# Designing a minibinder against a STAS/SEC14 domain-containing protein

The target is a STAS/SEC14 domain-containing protein from Rhodocytophaga.

Target sequence: MENTFTSLTYPTKTGISVHNKGNFVETYNKNGKLIHIIDTKEASNKIAIHRWLGVASDEEVKEIFDGHLFELIKTGGYTKLMADTSKMDGFFDGVNQWLADYYIPKLLKTGVKYNAFLVSEEFFSYLTDEGFDGVVESIFTTQMFGSEDKAIQWLKSVNC

Starting binder sequence: RLRFRLRDLDLENFTYEDFEDFIASLSALADDEDDREFLYQLRRFLSMFIVFRLVFQRGRRRRR

The two are predicted to dock like this:
């Protein structure tokens, strides 16, 4: 028997559908397009991986962050995140104030302490080739990577 | 070229407002598809990252 959510339409404002496939949770928009994945392959290391794909509206982004993603992070006792934005189309500037004022402070109270951002290898290489090593400074608890393996390696190396 | 203006951004000490001001200044100078694509990639990958970095670090200021 699969541990799958067939639909979460009752609490959703945007019509997203959330499907729990055991090791990963897939979120589809109301048009049936996959826009978000949670991957729990590193749960034993308290690392929650979430991936953004394609285009999502500001309201879909907020509902995902504050809904099943937040609940999974909280109930799983995760202390470390990897946000994969390498396949994300667009940008969510309209979400940033809400993230700063509401979501991230709430997230930090659950015990999350480290966050790795995975971007495209090409963009990351451009930044580092131009001398922007500041995105990977060891004093910051949020760092950027162009390689998933390196992001996970860093997250395993930090103490929680 | 707009690509070389990225060196004006102090990634170690800038705020989200500094990033928005930087993007706005580049937008005013952008005049071809290469410039617009570069601005798109900056917003795509840096905007949310910066917000998370700043808020995660808010209570962990470096002491001297």
């Amino acid at each position: 028997m699969e541990n799958t959510f067939t639909s979460l339409t009752y609490p959703t404002k945007t019509g997203i559908s959330v499907h729990n496939k055991g090791n990963f949770v897939e979120t589809y928009n109301k048009n049936g397009k996959l826009i978000h994945i949670i991957d729990t392959k590193e749960a034993s290391n308290k690392i929650a991986i979430h991936r953004w794909l394609g285009v999502a509206s500001d309201e879909e982004v907020k509902e995902i962050f504050d809904g099943h993603l937040f609940e999974l992070i909280k109930t799983g006792g995760y202390t470390k995140l990897m946000a994969d934005t390498s396949k994300m189309d667009g940008f969510f500037d309209g979400v940033n104030q809400w993230l700063a004022d509401y979501y991230i402070p709430k997230l930090l109270k659950t015990g999350v302490k480290y966050n790795a951002f995975l971007v495209s290898e090409e963009f990351f290489s451009y930044l580092t080739d131009e001398g922007f090593d500041g995105v990977v400074e060891s004093i910051f608890t949020t760092q950027m990577f162009g390689s998933e393996d390196k992001a996970i390696q860093w997250l395993k190396s930090v103490n929680c | 070229r707009l690509r070389f203006r990225l060196r004006d951004l102090d990634l170690e000490n800038f705020t989200y407002e500094d990033f928005e001001d930087f993007i706005a200044s580049l937008s005013a100078l952008a005049d071809d598809e290469d410039d617009r694509e570069f601005l798109y990639q900056l917003r795509r990958f840096l905007s949310m990252f910066i917000v998370f970095r700043l808020v995660f670090q808010r209570g962990r200021r470096r002491r001297r």

All structures and binding effects here are computer predictions, with none measured by experiment.

## Step 1. What do F45L, F52W, V55A and Q57T do to the starting binder?

Predicted binding is far weaker, so the starting design remains the reference, the best design so far. All four positions lie in the binder's second helix. Originally, Phe45 packs against the target's Phe123, Phe52 and Val55 share its Ile104, and Gln57 hydrogen-bonds to its Thr141. The variant cannot be placed reliably, leaving the responsible mutation unclear.

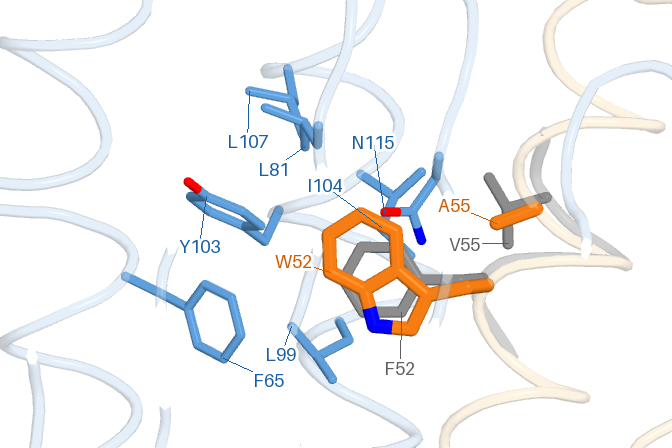
Binder mutations F52W and V55A are shown with target Phe65, Leu99 and Ile104, with old side chains gray, new ones orange and target residues blue. In every panel, a dashed line is a polar contact in that particular model; some don't hold up in repeat predictions, and the text doesn't count them.

## Step 2. How do R3Q, L9V and Q57S affect binding?

Predicted affinity falls, and the mutations are dropped. Binder loop positions 3 and 9 have little or no target contact before or after. Gln57 hydrogen-bonds to the target's Thr141 and Ile139 backbone, whereas serine only grazes Phe140. Its shorter reach may contribute to the loss.

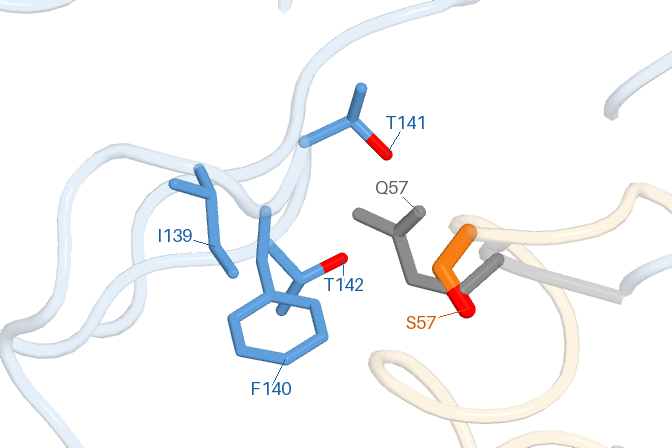
Binder mutation Q57S is shown with target Ile139, Phe140 and Thr141.

## Step 3. What happens with F45M, F49L, F52W and Q57E?

The set is predicted to be very harmful and is discarded, with no dependable bound structure to inspect. In the reference, the three binder phenylalanines cover a hydrophobic surface that includes the target's Phe117 and Phe123. Removing two rings and enlarging the third may upset that fit, while Glu57 adds a charge.

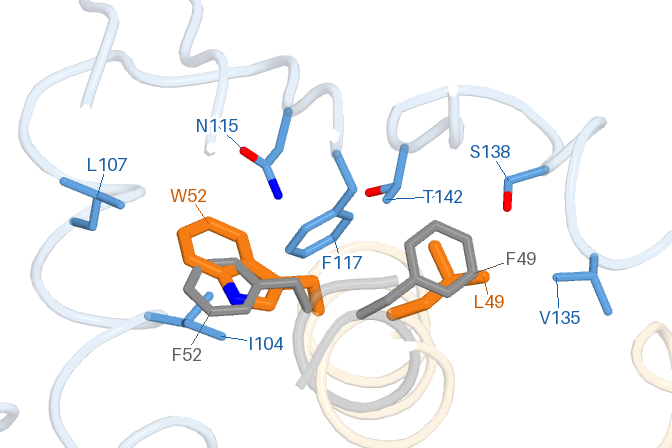
Binder mutations F52W and F49L are shown with target Ile104, Phe117 and Val135.

## Step 4. How does the binder fare with F45N, F52Y and F56L?

Predicted binding is much weaker, so the reference stands. Binder Asn45 still touches the target's Phe123, but puts a polar amide against that ring. Tyr52 keeps the target's Ile104 and loses Leu99, while Leu56 gives up Phe56's contacts with Ile104 and Leu107. Poorer hydrophobic packing is a plausible cause.

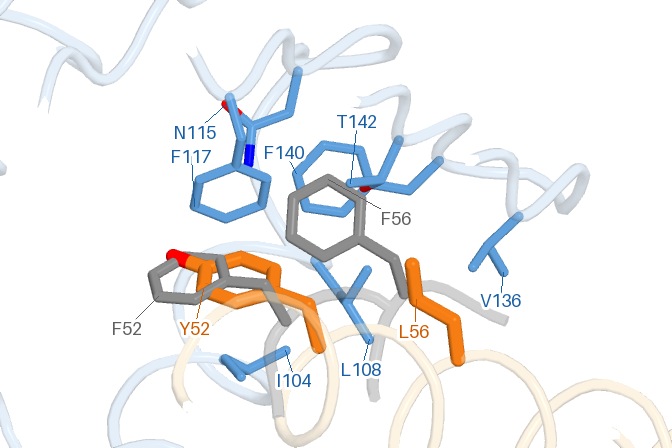
Binder mutations F56L and F52Y are shown with target Ile104, Leu108 and Phe140.

## Step 5. What comes of R3D, Y40D, V51I and F52W?

Predicted affinity rises, and this variant becomes the reference. In the binder, Asp3 makes no lasting contact, and Asp40 keeps the tyrosine's hydrogen bond to the target's Gly90 backbone. The longer Ile51 adds the target's Leu99, while Trp52 keeps Ile104 and trades Phe65, Leu99 and Phe117 for Glu137 and Phe140.

The binder also shifts, and its N-terminal loop forms backbone hydrogen bonds with the target's Tyr126 and Glu130. No single mutation can take the credit, but F52W, also present in steps 1 and 3, is evidently tolerated in this company.

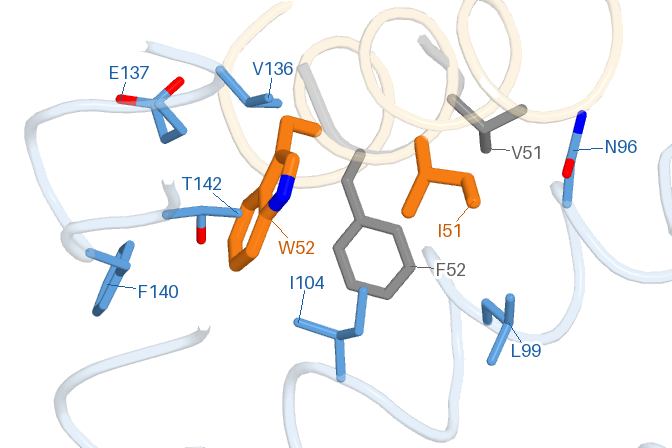
Binder mutations F52W and V51I are shown with target Leu99, Ile104 and Phe140, the old binder laid onto the new pose.

## Step 6. What is the effect of S47L, I50H and I51F?

These mutations are expected to hurt badly and are rejected. Binder Leu47 cannot make serine's hydrogen bonds to the target's Asp93 and Asn96, and His50 has no stable contact. Phe51 exchanges the target's Leu99 and Ala100 for polar Gln97. The added bulk may fit poorly against this target helix.

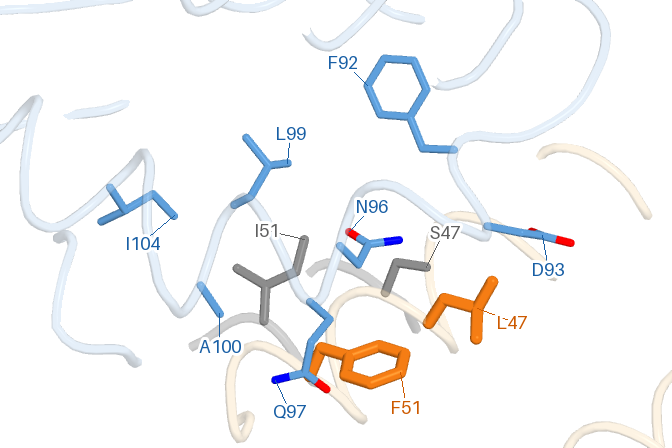
Binder mutations I51F and S47L are shown with target Asp93, Asn96 and Leu99.

## Step 7. What do Y16H, F19M, F38H and I50E change?

Predicted binding is weaker, and the reference is kept. In the binder's first helix, His16 and Met19 make little or no target contact. The more polar His38 loses Phe38's packing against the target's Phe123 and Tyr126, and binder Leu6 loses its backbone hydrogen bonds. These losses seem to outweigh a new hydrogen bond from Glu50 to the target's Asn96.

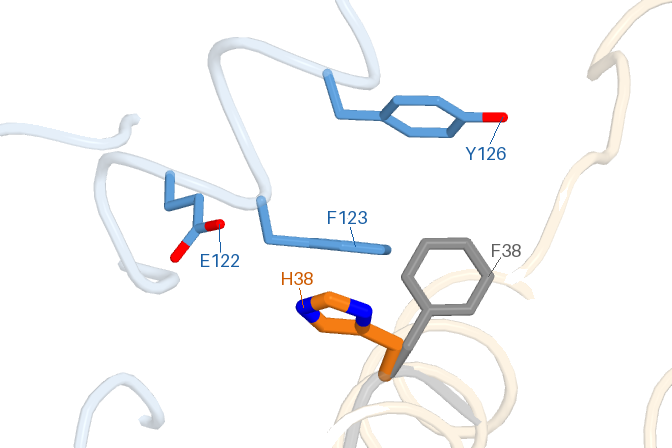
Binder mutation F38H is shown with target Glu122, Phe123 and Tyr126.

## Step 8. How do Y16Q, D40M, Q41L and S47N perform?

Predicted affinity falls sharply, so none is retained. Binder Gln16 and Asn47 both hydrogen-bond to the target's Asn96, though position 47 loses its bond to Asp93. The nonpolar Met40 and Leu41 give up hydrogen bonds to the target's Gly90 and Ser120. With gains elsewhere too, the contacts do not fully explain the size of the drop.

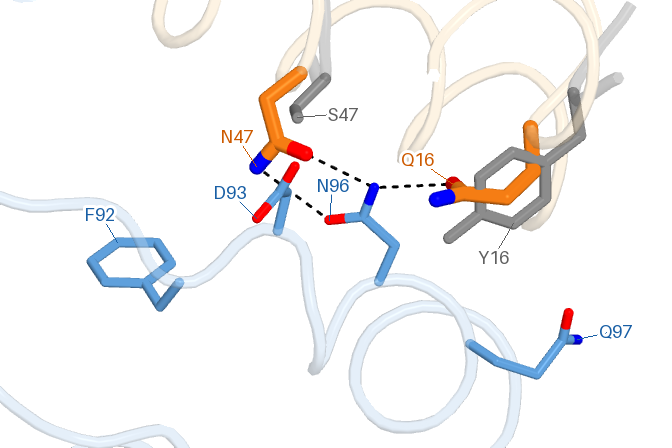
Binder mutations S47N and Y16Q are shown with target Asp93 and Asn96.

## Step 9. What follows from R5N, L6V, F38M and R44K?

Predicted binding is far weaker, the bound arrangement is uncertain, and the set is dropped. In the reference, binder Arg5 grazes the target's Tyr126, while Leu6 and Phe38 pack against it. Arg44 hydrogen-bonds to the target backbone at Met88 and Gly90. Lysine keeps the charge but lacks the broad guanidinium group, which may matter here.

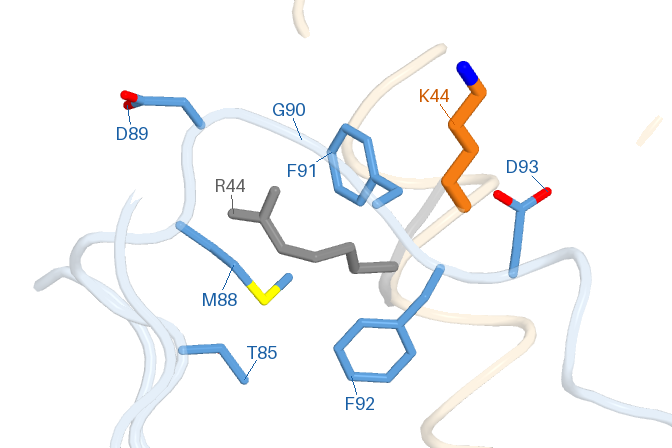
Binder mutation R44K is shown with target Met88, Gly90, Phe91 and Phe92.

## Step 10. What happens with Y16F, R44Q, S47G and L54I?

The combination is predicted to be strongly harmful and is set aside. Binder Phe16 packs on the target's Asn96, while Gly47 gives up serine's hydrogen bonds. Gln44 bonds to the target's Phe92 backbone instead of Met88 and Gly90, and Ile54 loses leucine's contacts with Gln97 and Ala100. The changes at 44 and 54 are plausible causes, though neither is tested alone.

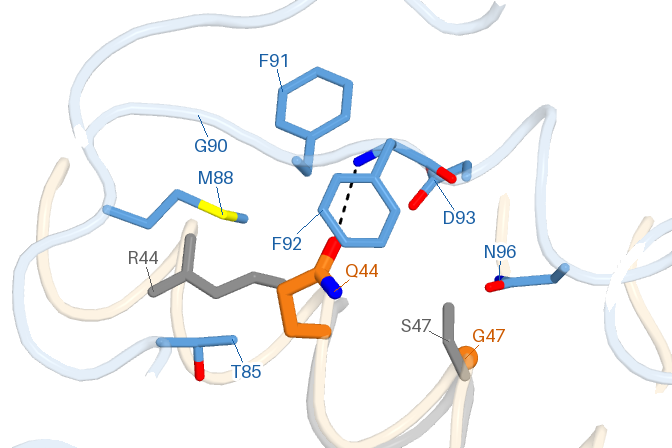
Binder mutations R44Q and S47G are shown with target Met88, Gly90, Phe92 and Asn96.

## Step 11. How does binding respond to R5L, R7Q, D40T and R43L?

Predicted affinity falls steeply, with no reliable placement, and the reference stays. Binder Arg7 and Arg43 form salt bridges with the target's Glu130 and Asp93, which glutamine and leucine cannot make. Stripping positive charge from a binder facing these acidic residues probably costs more than D40T can offset.

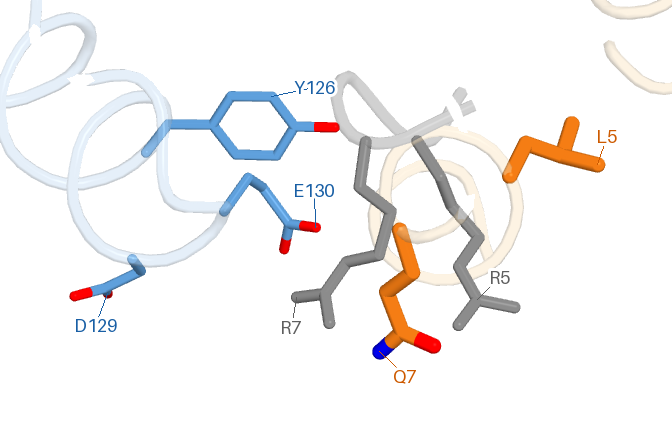
Binder mutations R7Q and R5L are shown with target Tyr126, Asp129 and Glu130.

## Step 12. What do Y16I, F38L, L42M and F45H do?

These mutations are expected to hurt and are not kept. Binder Ile16 touches the target only lightly, and Leu38 and Met42 keep their predecessors' partners. His45 hydrogen-bonds to the target's Thr85 but leaves Leu127, Phe132 and Met144, a patch that probably suits phenylalanine better. The binder shifts, and its loop loses backbone hydrogen bonds to the target's Tyr126 and Glu130.

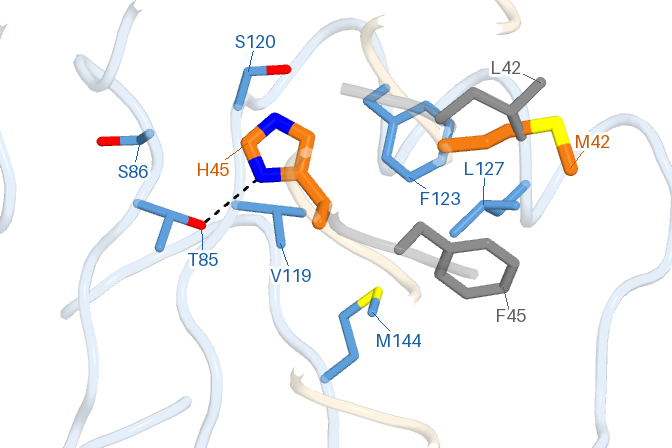
Binder mutations F45H and L42M are shown with target Thr85, Phe123, Leu127 and Met144.

## Step 13. What is the result of F38D, D40E, F45L and I51R?

Predicted binding is much weaker, and the variant is discarded without a trustworthy bound structure. Binder Asp38 and Arg51 bring charge to positions that packed against the target's Phe123 and Leu99, respectively, which is likely unfavorable. Leu45 removes another aromatic ring, while Glu40 merely lengthens an acidic side chain.

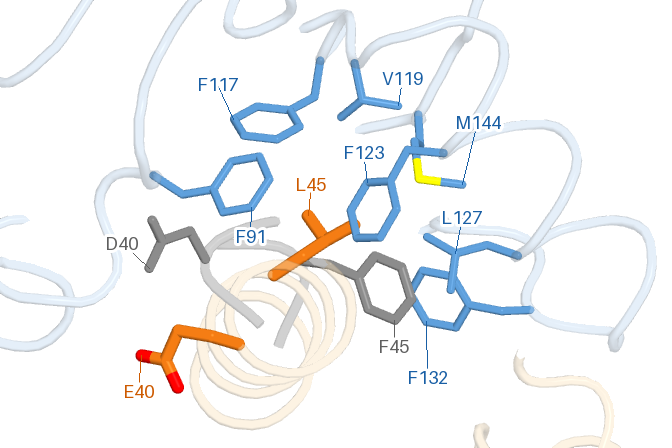
Binder mutations F45L and D40E are shown with target Phe91, Phe123, Leu127 and Phe132.

## Step 14. How do F38H, R43K, S47E and V55I fare?

Predicted affinity falls a long way, the binder sits differently, and the reference is unchanged. Binder Lys43 loses the salt bridge to the target's Asp93, and Glu47 may be repelled by that same aspartate, to which serine hydrogen-bonded. His38 keeps the target's Tyr126 but loses Phe123, while Ile55 retains Ala100 and Ile104.

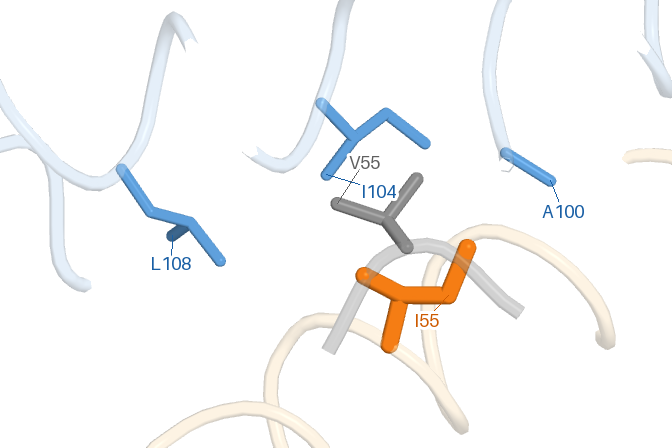
Binder mutation V55I is shown with target Ala100, Ile104 and Leu108, the old binder laid onto the new pose.

## Step 15. What comes of Y16L, Q41L and I51H?

The trio is expected to hurt greatly and is rejected. Binder Leu16 makes no lasting contact, and Leu41 moves from the target's Ser120 and Phe123 to Phe91 as the pose shifts. His51 keeps the target's Asn96 but loses Leu99 and Ala100, suggesting that a polar ring suits this spot poorly.

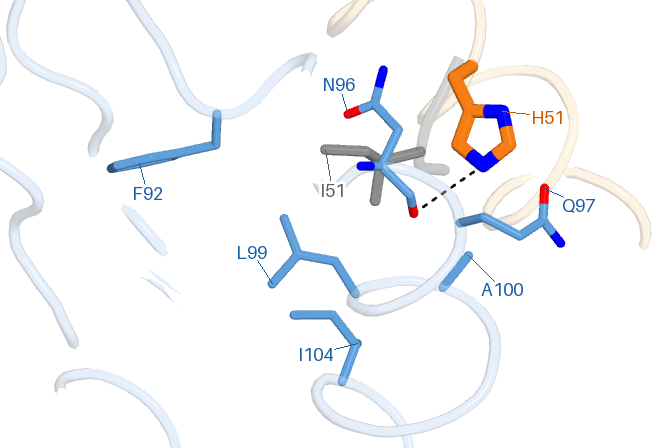
Binder mutation I51H is shown with target Asn96, Leu99 and Ala100.

## Step 16. What changes with Y16D, F38V, R43Q and R44G?

Predicted binding is far weaker, no convincing complex emerges, and the set is dropped. The binder loses both arginines that grip the target between Met88 and Asp93, along with the Phe38 ring. Asp16 may also put negative charge near the target's Asp93. Any of these could contribute.

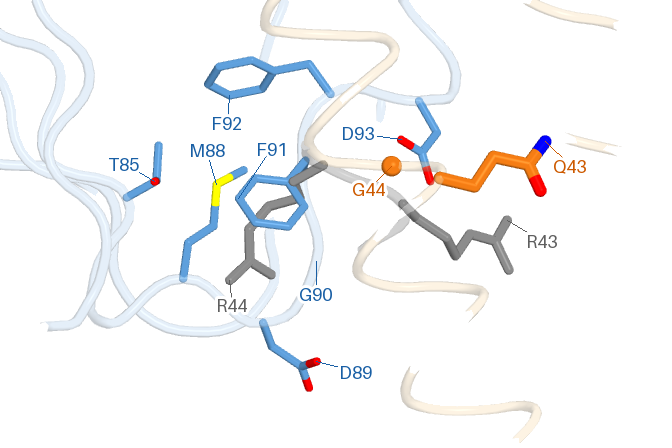
Binder mutations R44G and R43Q are shown with target Met88, Gly90, Phe91 and Asp93.

## Step 17. What is the effect of F38R, Q41R, S47T and F49P?

The set is predicted to be highly harmful and is abandoned, its bound structure unresolved. Arginines replace binder residues that pack on the target's Phe123, and threonine adds a branch at 47. Pro49 removes the ring that meets the target's Phe132 and Val136, and may kink the binder's second helix.

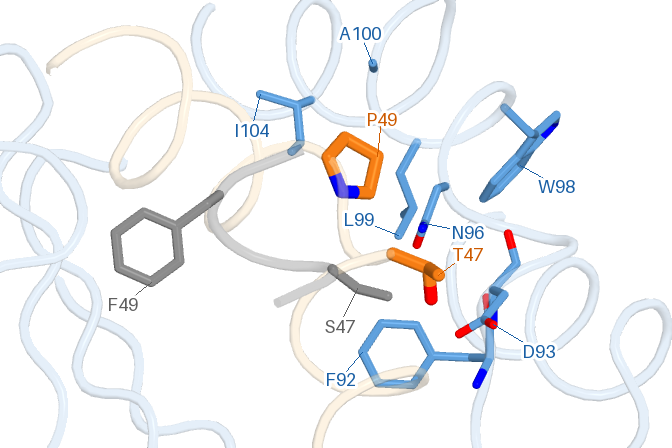
Binder mutations F49P and S47T are shown with target Asp93, Asn96 and Leu99, the variant laid onto the earlier design's pose.

## Step 18. How does the binder fare with Y16F, S47G and I51A?

Predicted binding is stronger, making this the new reference. Binder Phe16 packs against the target's Asn96, Gln97 and Ala100, which Tyr16 at most grazed. Gly47 gives up serine's hydrogen bonds, and Ala51 touches only Ala100. Elsewhere, binder Trp52 gains the target's Leu108, Val55 gains Pro105, and Arg58 bonds to the Ala100 backbone.

Smaller side chains may let the binder settle closer to this target helix. Y16F and S47G also appear in step 10, so the difference lies in adding I51A, keeping Arg44 and Leu54, or both.

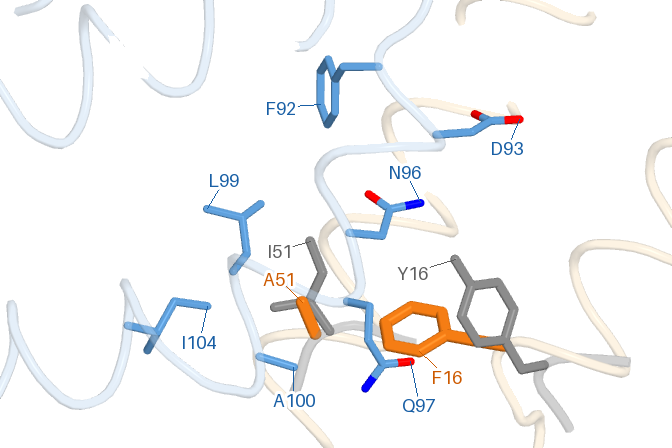
Binder mutations I51A and Y16F are shown with target Asn96, Gln97 and Ala100.

## Step 19. What do R44Q, M48G and Q57T do?

Predicted affinity falls, and the reference holds. Binder Gln44 again trades hydrogen bonds to the target's Met88 and Gly90 backbone for Phe92. Gly48 loses methionine's packing on the target's Phe117 and may loosen the helix. Position 57 now has no stable contact with either side chain, so the other two mutations are likelier causes.

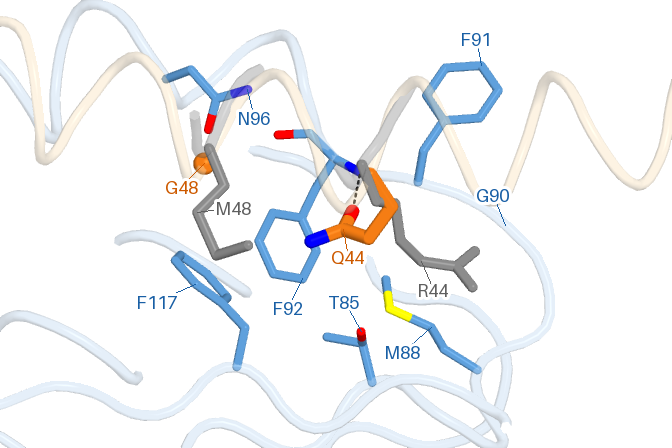
Binder mutations R44Q and M48G are shown with target Met88, Gly90, Phe92 and Phe117.

## The final design

The best design is that of step 18, carrying R3D, Y16F, Y40D, S47G, V51A and F52W relative to the start. Its predicted binding is far stronger than the starting binder's, and its interface is modelled with confidence.

Final binder sequence: RLDFRLRDLDLENFTFEDFEDFIASLSALADDEDDREFLDQLRRFLGMFIAWRLVFQRGRRRRR

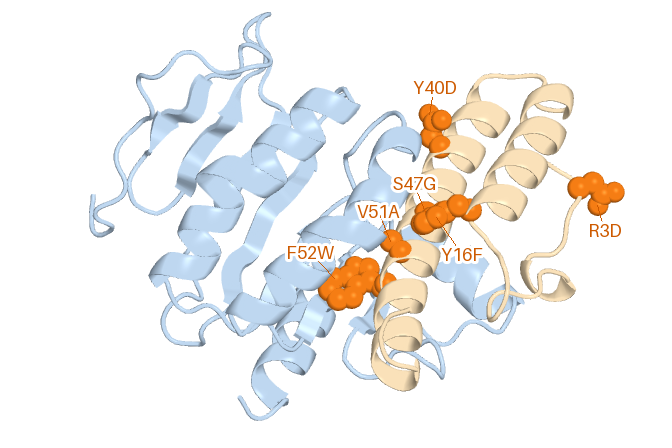
The whole final complex is shown with the target pale blue, the binder pale orange and side chains that differ from the start as orange spheres.

## What does this target want from a binder?

Because mutations come in groups, these preferences are inferences. The predictions favor a hydrophobic helix face, with binder Phe38 against the target's Phe123 and Tyr126, Phe45 against Phe123, Leu127, Phe132 and Met144, and Met48 against Phe117. Further along, binder Phe49 meets the target's Val136, while Trp52 and Val55 cover Ile104.

They also favor arginines at binder positions 7 and 43, pairing with the target's Glu130 and Asp93, and at 44, bonding to its Met88 and Gly90 backbone. Binder Gln41 supplies a hydrogen bond to the target's Ser120. Along the target helix from Asn96 to Ala100, the preferred combination is Phe16 with small residues at binder positions 47 and 51.

The predictions discourage replacing the rings at binder positions 38 and 45 or the arginines at 43 and 44, even with lysine. They also count against bulk at 47, rings or charge at 51, and proline within the binding helix.